# Mutating a minibinder against 2-hydroxy-3-keto-5-methylthiopentenyl-1-phosphate phosphatase

The target is 2-hydroxy-3-keto-5-methylthiopentenyl-1-phosphate phosphatase from Elusimicrobiota bacterium.

Target sequence: MKLAIVTDFDGTITTRDVGDFLLLNFGLATQKEIDESYLPGIKIEEWMRKYFSRIKIVNIDEIKKVIKENIKIRDGFKEVIIKFQSMNMPFEVVSGGVDLYIEEVFKINSIKLSGYYGRFNDGNIEYDFLNEKITLSDFKAMRVKYYKNKGYKTIFCGDAANDYKAAKTADITFAELRLREMLEREYYKFHPLDDFKRVMEIVCFPI

Starting binder: MMTSSDAKRAFVDYYIEAPTLPDDNEDLLEAFAEHMVARGEATGEDMARLIAENRARFDGLFRRLGR

Co-folded model of the target and the binder:
Amino acid sequence: MKLAIVTDFDGTITTRDVGDFLLLNFGLATQKEIDESYLPGIKIEEWMRKYFSRIKIVNIDEIKKVIKENIKIRDGFKEVIIKFQSMNMPFEVVSGGVDLYIEEVFKINSIKLSGYYGRFNDGNIEYDFLNEKITLSDFKAMRVKYYKNKGYKTIFCGDAANDYKAAKTADITFAELRLREMLEREYYKFHPLDDFKRVMEIVCFPI
Amino acid sequence: MMTSSDAKRAFVDYYIEAPTLPDDNEDLLEAFAEHMVARGEATGEDMARLIAENRARFDGLFRRLGR
């Protein structure tokens, strides 16, 4: 079986949105400003540049400490990565988050994983895989399609509205939160993403 | 009256929705052009011009997509 996983990071790999948590923890954004990032049509790269760039005033060691103390990955995540890597099956992250916290979470958890996400440098945030005409939502779906066109059975894991296109493109979808609600409303087939042990059960031990 | 902006948006939609895509990037662009012509959204001449005018941007997109 030739499988590929494309996954969101915040609220999907991690049990909570890391970017949102950091802004709230350091008093750098209001909940109202954070809620704006979830509105339809929002370009997450613009929102990140406007609000998440504020994190630059916080000492990097404090950011790392807060991540270590408060951010957890979902159970079974490392086991799925190990399985996929042992079988040379693609497993990639596509996220509106930034290396500042994504790579720190991976480092803390001894994870080595490829991905597409933003680069943070002293308040400047760049998404070299996006441009004025390609939204994050588009790009997630395009990565799923890339693997589908290569003959992989594709799995997508997500939790937000900008995951919807990818979820509808993948052969198998695991969804939580807003994404789950959207798919339930239209009676689209998906699996609850409770944790990655469920992902392993469904995709690695099919009946 | 397809603009460069419209062509890139249309390509993204085509890429996501098409049942299969050619592996070769030249064949992919040709398939995209044929798709637009078949839908009556552009002429073959318009598509050839728009692709040529935007070739660096398509090549950049293909690199970002791992193609």

All structures and binding outcomes here are computed predictions, not measurements.

## Round 1: L65A

L65A, in the binder's third helix, scores below the starting design, which serves as the reference until a mutation beats it. Alanine removes most of leucine's nonpolar surface, but neither design is placed reliably on the target, so contacts cannot explain the drop.

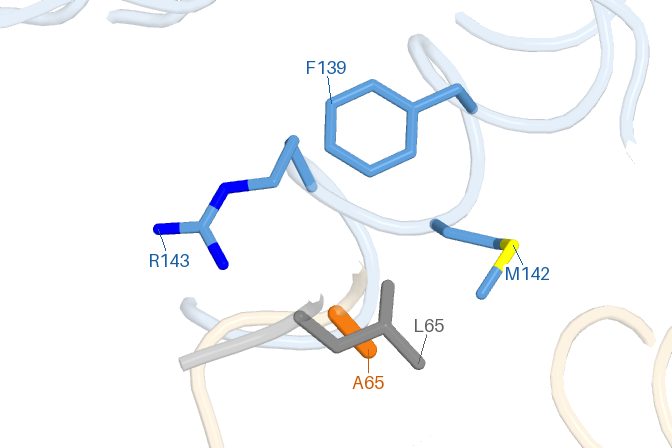
L65A near target F139, M142 and R143, with the old side chain gray, the new one orange and target residues blue. These views use one predicted model apiece and draw its polar contacts as dashes; the text follows the consensus of the predictions, so the two can differ.

## Round 2: Y15N

With Y15N in helix 1, the binder scores below the reference. A small polar amide replaces an aromatic ring. The binding position is uncertain before and after, leaving the cause open.

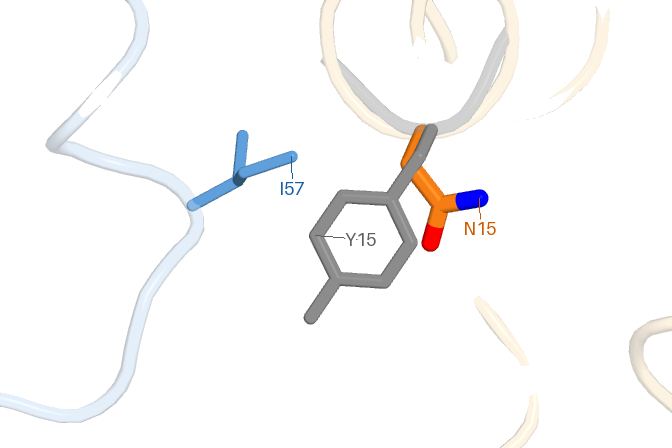
Y15N near target I57, with the old binder laid onto the new pose.

## Round 3: A18L

The loop mutation A18L scores below the reference. Leucine adds hydrophobic bulk, yet the binder still finds no dependable placement.

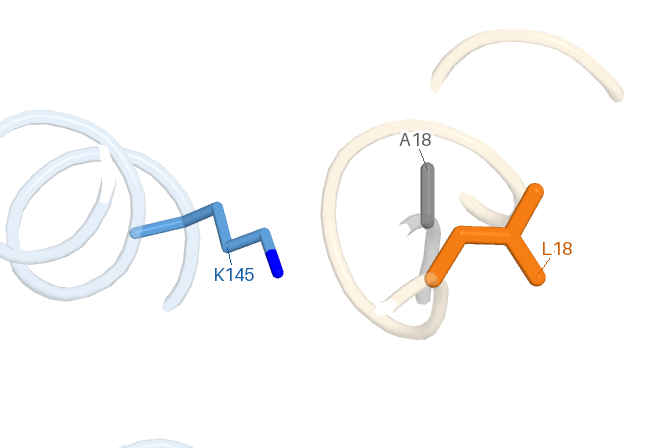
A18L with target K145.

## Round 4: R9L

R9L, in helix 1, gives a design that scores below the reference. It trades a positive charge for a nonpolar branch, but without a trustworthy pose no particular interaction can be blamed.

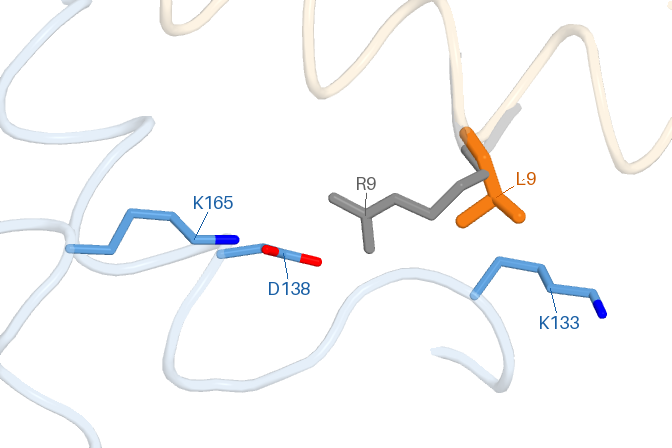
R9L with target K133, D138 and K165.

## Round 5: Y15H

Also in helix 1, Y15H scores below the reference. Histidine keeps a ring, though a smaller, more polar one. Like asparagine, it leaves the docking unresolved.

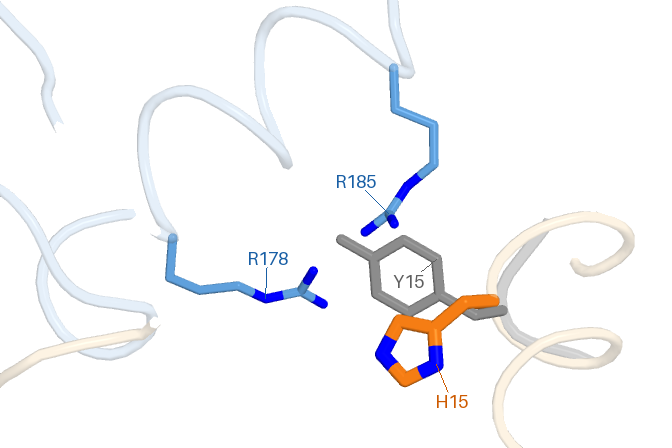
Y15H near target R178 and R185, with the old binder superposed on the new pose.

## Round 6: L65F

L65F, in helix 3, scores below the reference. Leucine thus fares better than both a smaller and a larger side chain. This may reflect a size preference, although the poses are too uncertain to show one.

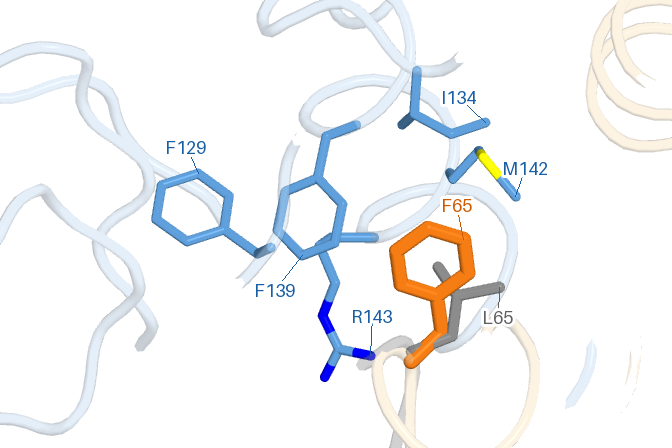
L65F with target F129, I134, F139, M142 and R143.

## Round 7: R57W

R57W, in helix 3, scores far above the reference and is carried forward. The binder now has a well-defined predicted pose, with its W57 resting against target K133 and I134.

Tryptophan offers a broad, rigid face that suits both isoleucine and the hydrocarbon stem of lysine. The mutation also removes a positive charge that target K133 could repel. Either effect may help the binder settle here.

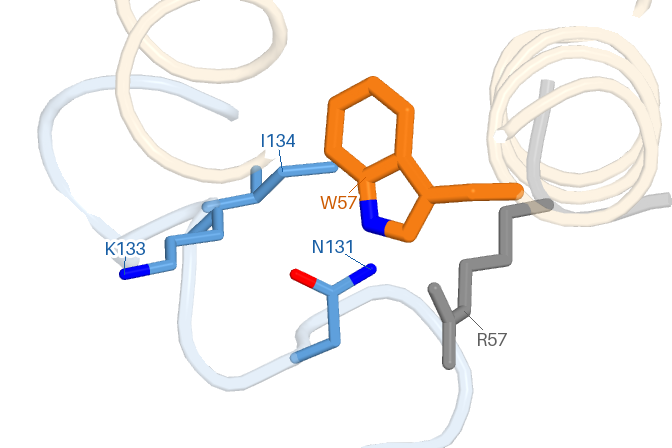
R57W with target N131, K133 and I134.

## Round 8: I16S

I16S, in helix 1, scores far below the new reference. Binder I16 nestles against target A141 and M142, whereas the serine variant loses its reliable placement altogether. A short, polar side chain covers these nonpolar residues poorly, which suggests that I16 is a hydrophobic anchor.

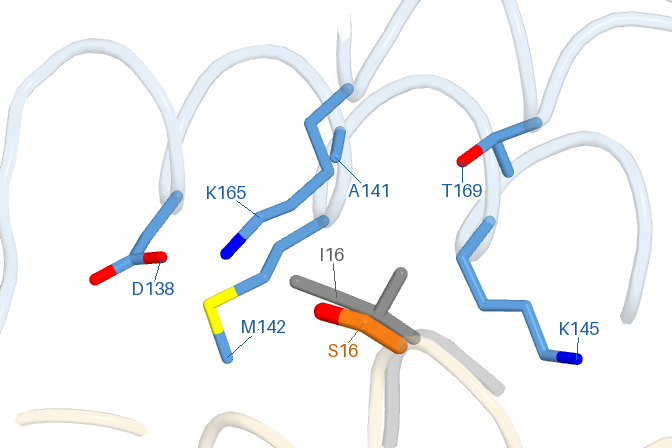
I16S with target residues including A141, M142 and K145.

## Round 9: R9Q

The helix 1 mutation R9Q scores about level with the reference and is not kept. Binder R9 forms a salt bridge with target D138 but also lies near the positive target K165. Neutral glutamine only grazes target K133 and D138, while binder W57 gains packing and a hydrogen bond with target N131. Relief from repulsion and these new contacts may offset the lost bridge.

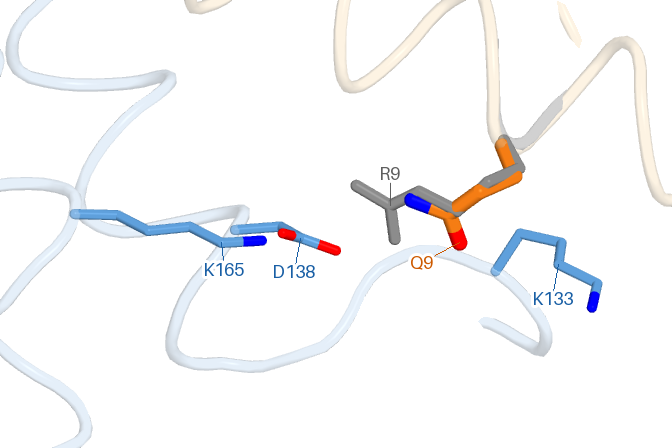
R9Q with target K133, D138 and K165.

## Round 10: Y15Q

With Y15Q in helix 1, the design scores far below the reference. Binder Y15 lies against target M142 and K145; with glutamine, the whole pose becomes uncertain. A flexible amide probably cannot replace the flat surface that a ring offers to methionine and the lysine stem.

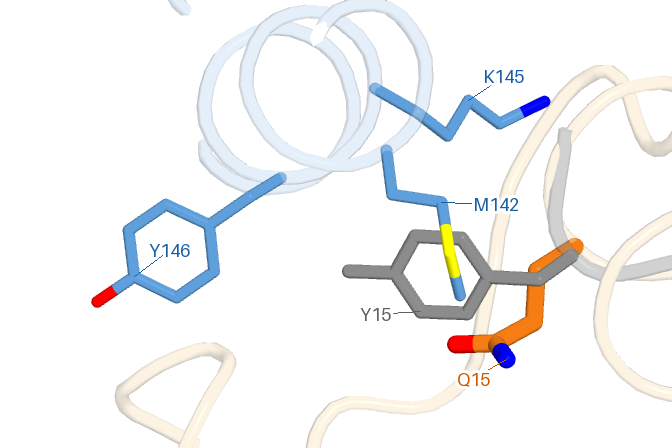
Y15Q with target M142, K145 and Y146, the variant laid onto the earlier design's pose.

## Round 11: R9K

R9K scores much the same as the reference, so arginine stays in helix 1. Lysine keeps the charge but makes no lasting contact with the target, losing both the bridge to target D138 and the closeness to target K165. Together with R9Q, this suggests that the bridge brings little net benefit in this mixed-charge setting.

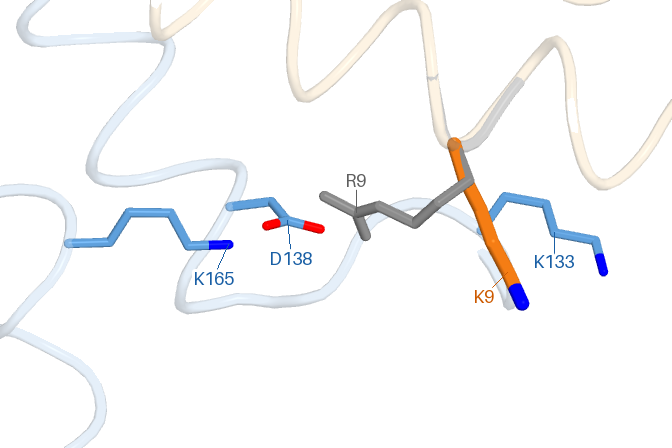
R9K with target K133, D138 and K165.

## Round 12: Y15F

Y15F scores roughly even with the reference and is not adopted. Phenylalanine lacks tyrosine's hydroxyl but preserves the packing of helix 1 against target M142 and K145, and a backbone hydrogen bond to K145 appears. Set beside Y15Q, this points to the ring as the main contributor.

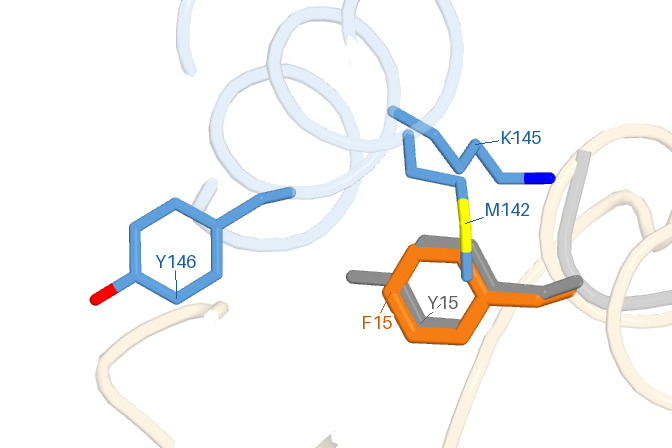
Y15F with target M142, K145 and Y146.

## Round 13: R67Y

R67Y, in the binder's C-terminal loop, scores far above the reference and is carried forward alongside R57W. Both the old and the new residue lean on target Y146, so the partner alone does not explain the gain. Plausibly, two aromatic rings fit together better, and shedding a positive charge helps near a lysine-rich target helix.

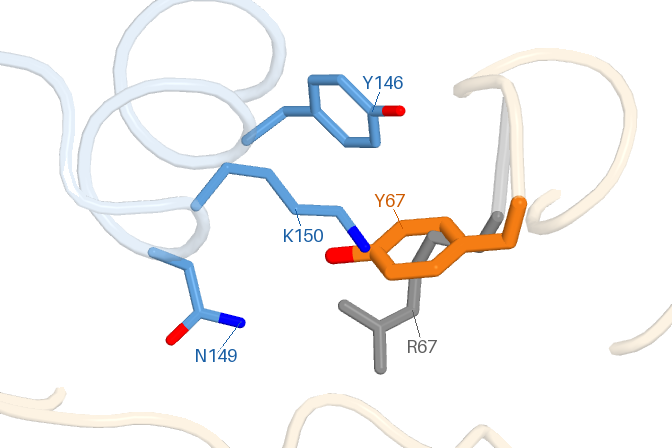
R67Y with target Y146, N149 and K150.

## Round 14: T20R

T20R, in the loop after helix 1, scores about the same as the reference and is left out. Threonine and arginine each merely brush target N149. The position seems too peripheral for the added length and charge to matter.

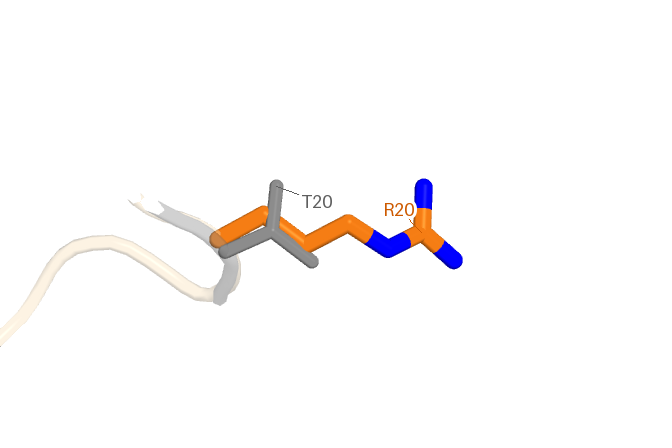
T20R, with no target residue close enough to be drawn.

## Round 15: Y15F

Y15F, now made on the design carrying R57W and R67Y, scores below the reference, so tyrosine stays. Both rings sit against target M142 and K145, and both residues make the backbone hydrogen bond to K145. The contacts therefore do not account for the loss. Compare round 12: a mutation that is neutral in one background need not be neutral in another.

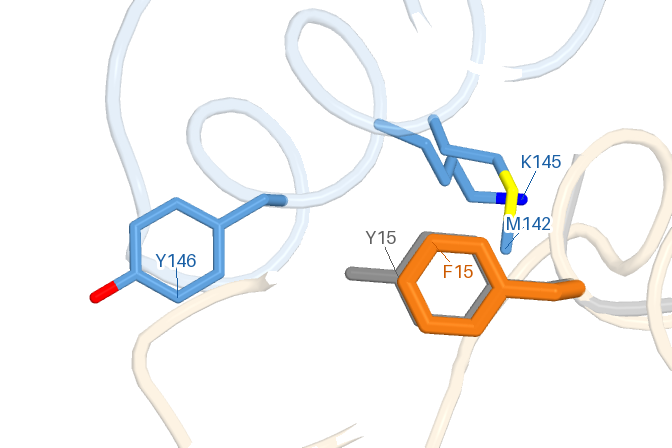
Y15F beside target M142, K145 and Y146.

## Round 16: R64I

R64I, in helix 3, scores above the reference and is kept. Binder I64 retains arginine's backbone hydrogen bond to target Y116 and its packing against target F129, and it also reaches target F139. Elsewhere, binder I16 gains contact with target D138. A branched, nonpolar side chain likely suits the two phenylalanines better than a charged one, while the backbone bond needs no particular side chain.

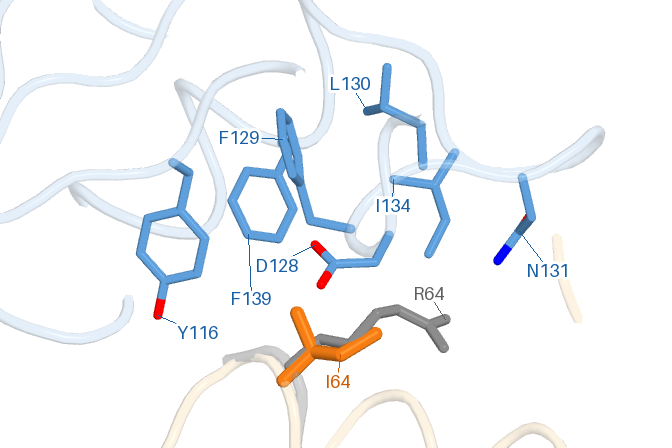
R64I with target residues including Y116, F129 and F139.

## The final design: R57W, R64I and R67Y

The best design carries these three mutations and scores far above the start, with a confidently predicted interface.

Final binder: MMTSSDAKRAFVDYYIEAPTLPDDNEDLLEAFAEHMVARGEATGEDMARLIAENRAWFDGLFRILGY

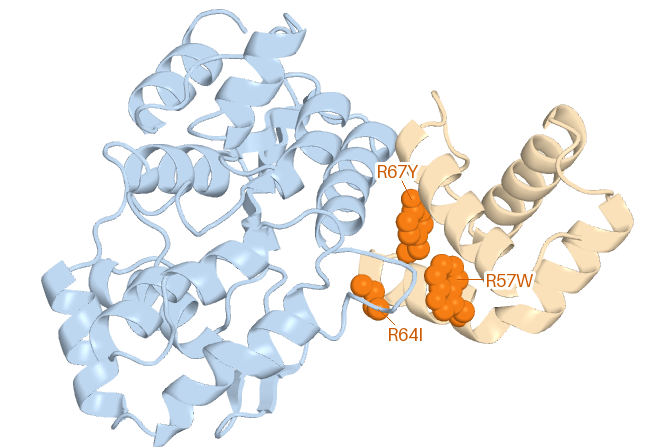
The whole final complex, with the target pale blue, the binder pale orange and the side chains changed by R57W, R64I and R67Y as orange spheres.

## What this target wants from a binder

The predictions favor nonpolar and aromatic cover over target F129, I134, F139, M142 and Y146. Each retained mutation replaces a binder arginine with such a side chain: W57 meets target I134, I64 meets target F129 and F139, and Y67 meets target Y146.

In helix 1, they favor a ring at binder position 15, preferably tyrosine, and a hydrophobic residue such as isoleucine at 16, both against target M142. Binder V12, L61 and L65 also surround that methionine. Of these three, only L65 is tested, and leucine is preferred to alanine or phenylalanine in the starting background.

Backbone hydrogen bonds to target Y116, R143, K145, Y146 and N149 complete the modelled interface. Binder position 20 tolerates arginine, and position 9 tolerates glutamine or lysine despite losing its salt bridge, although leucine at 9 scores below the start.

Above all, the predictions disfavor replacing binder Y15 or I16 with smaller polar residues, and leaving arginine at binder positions 57, 64 and 67, where the target offers nonpolar surface.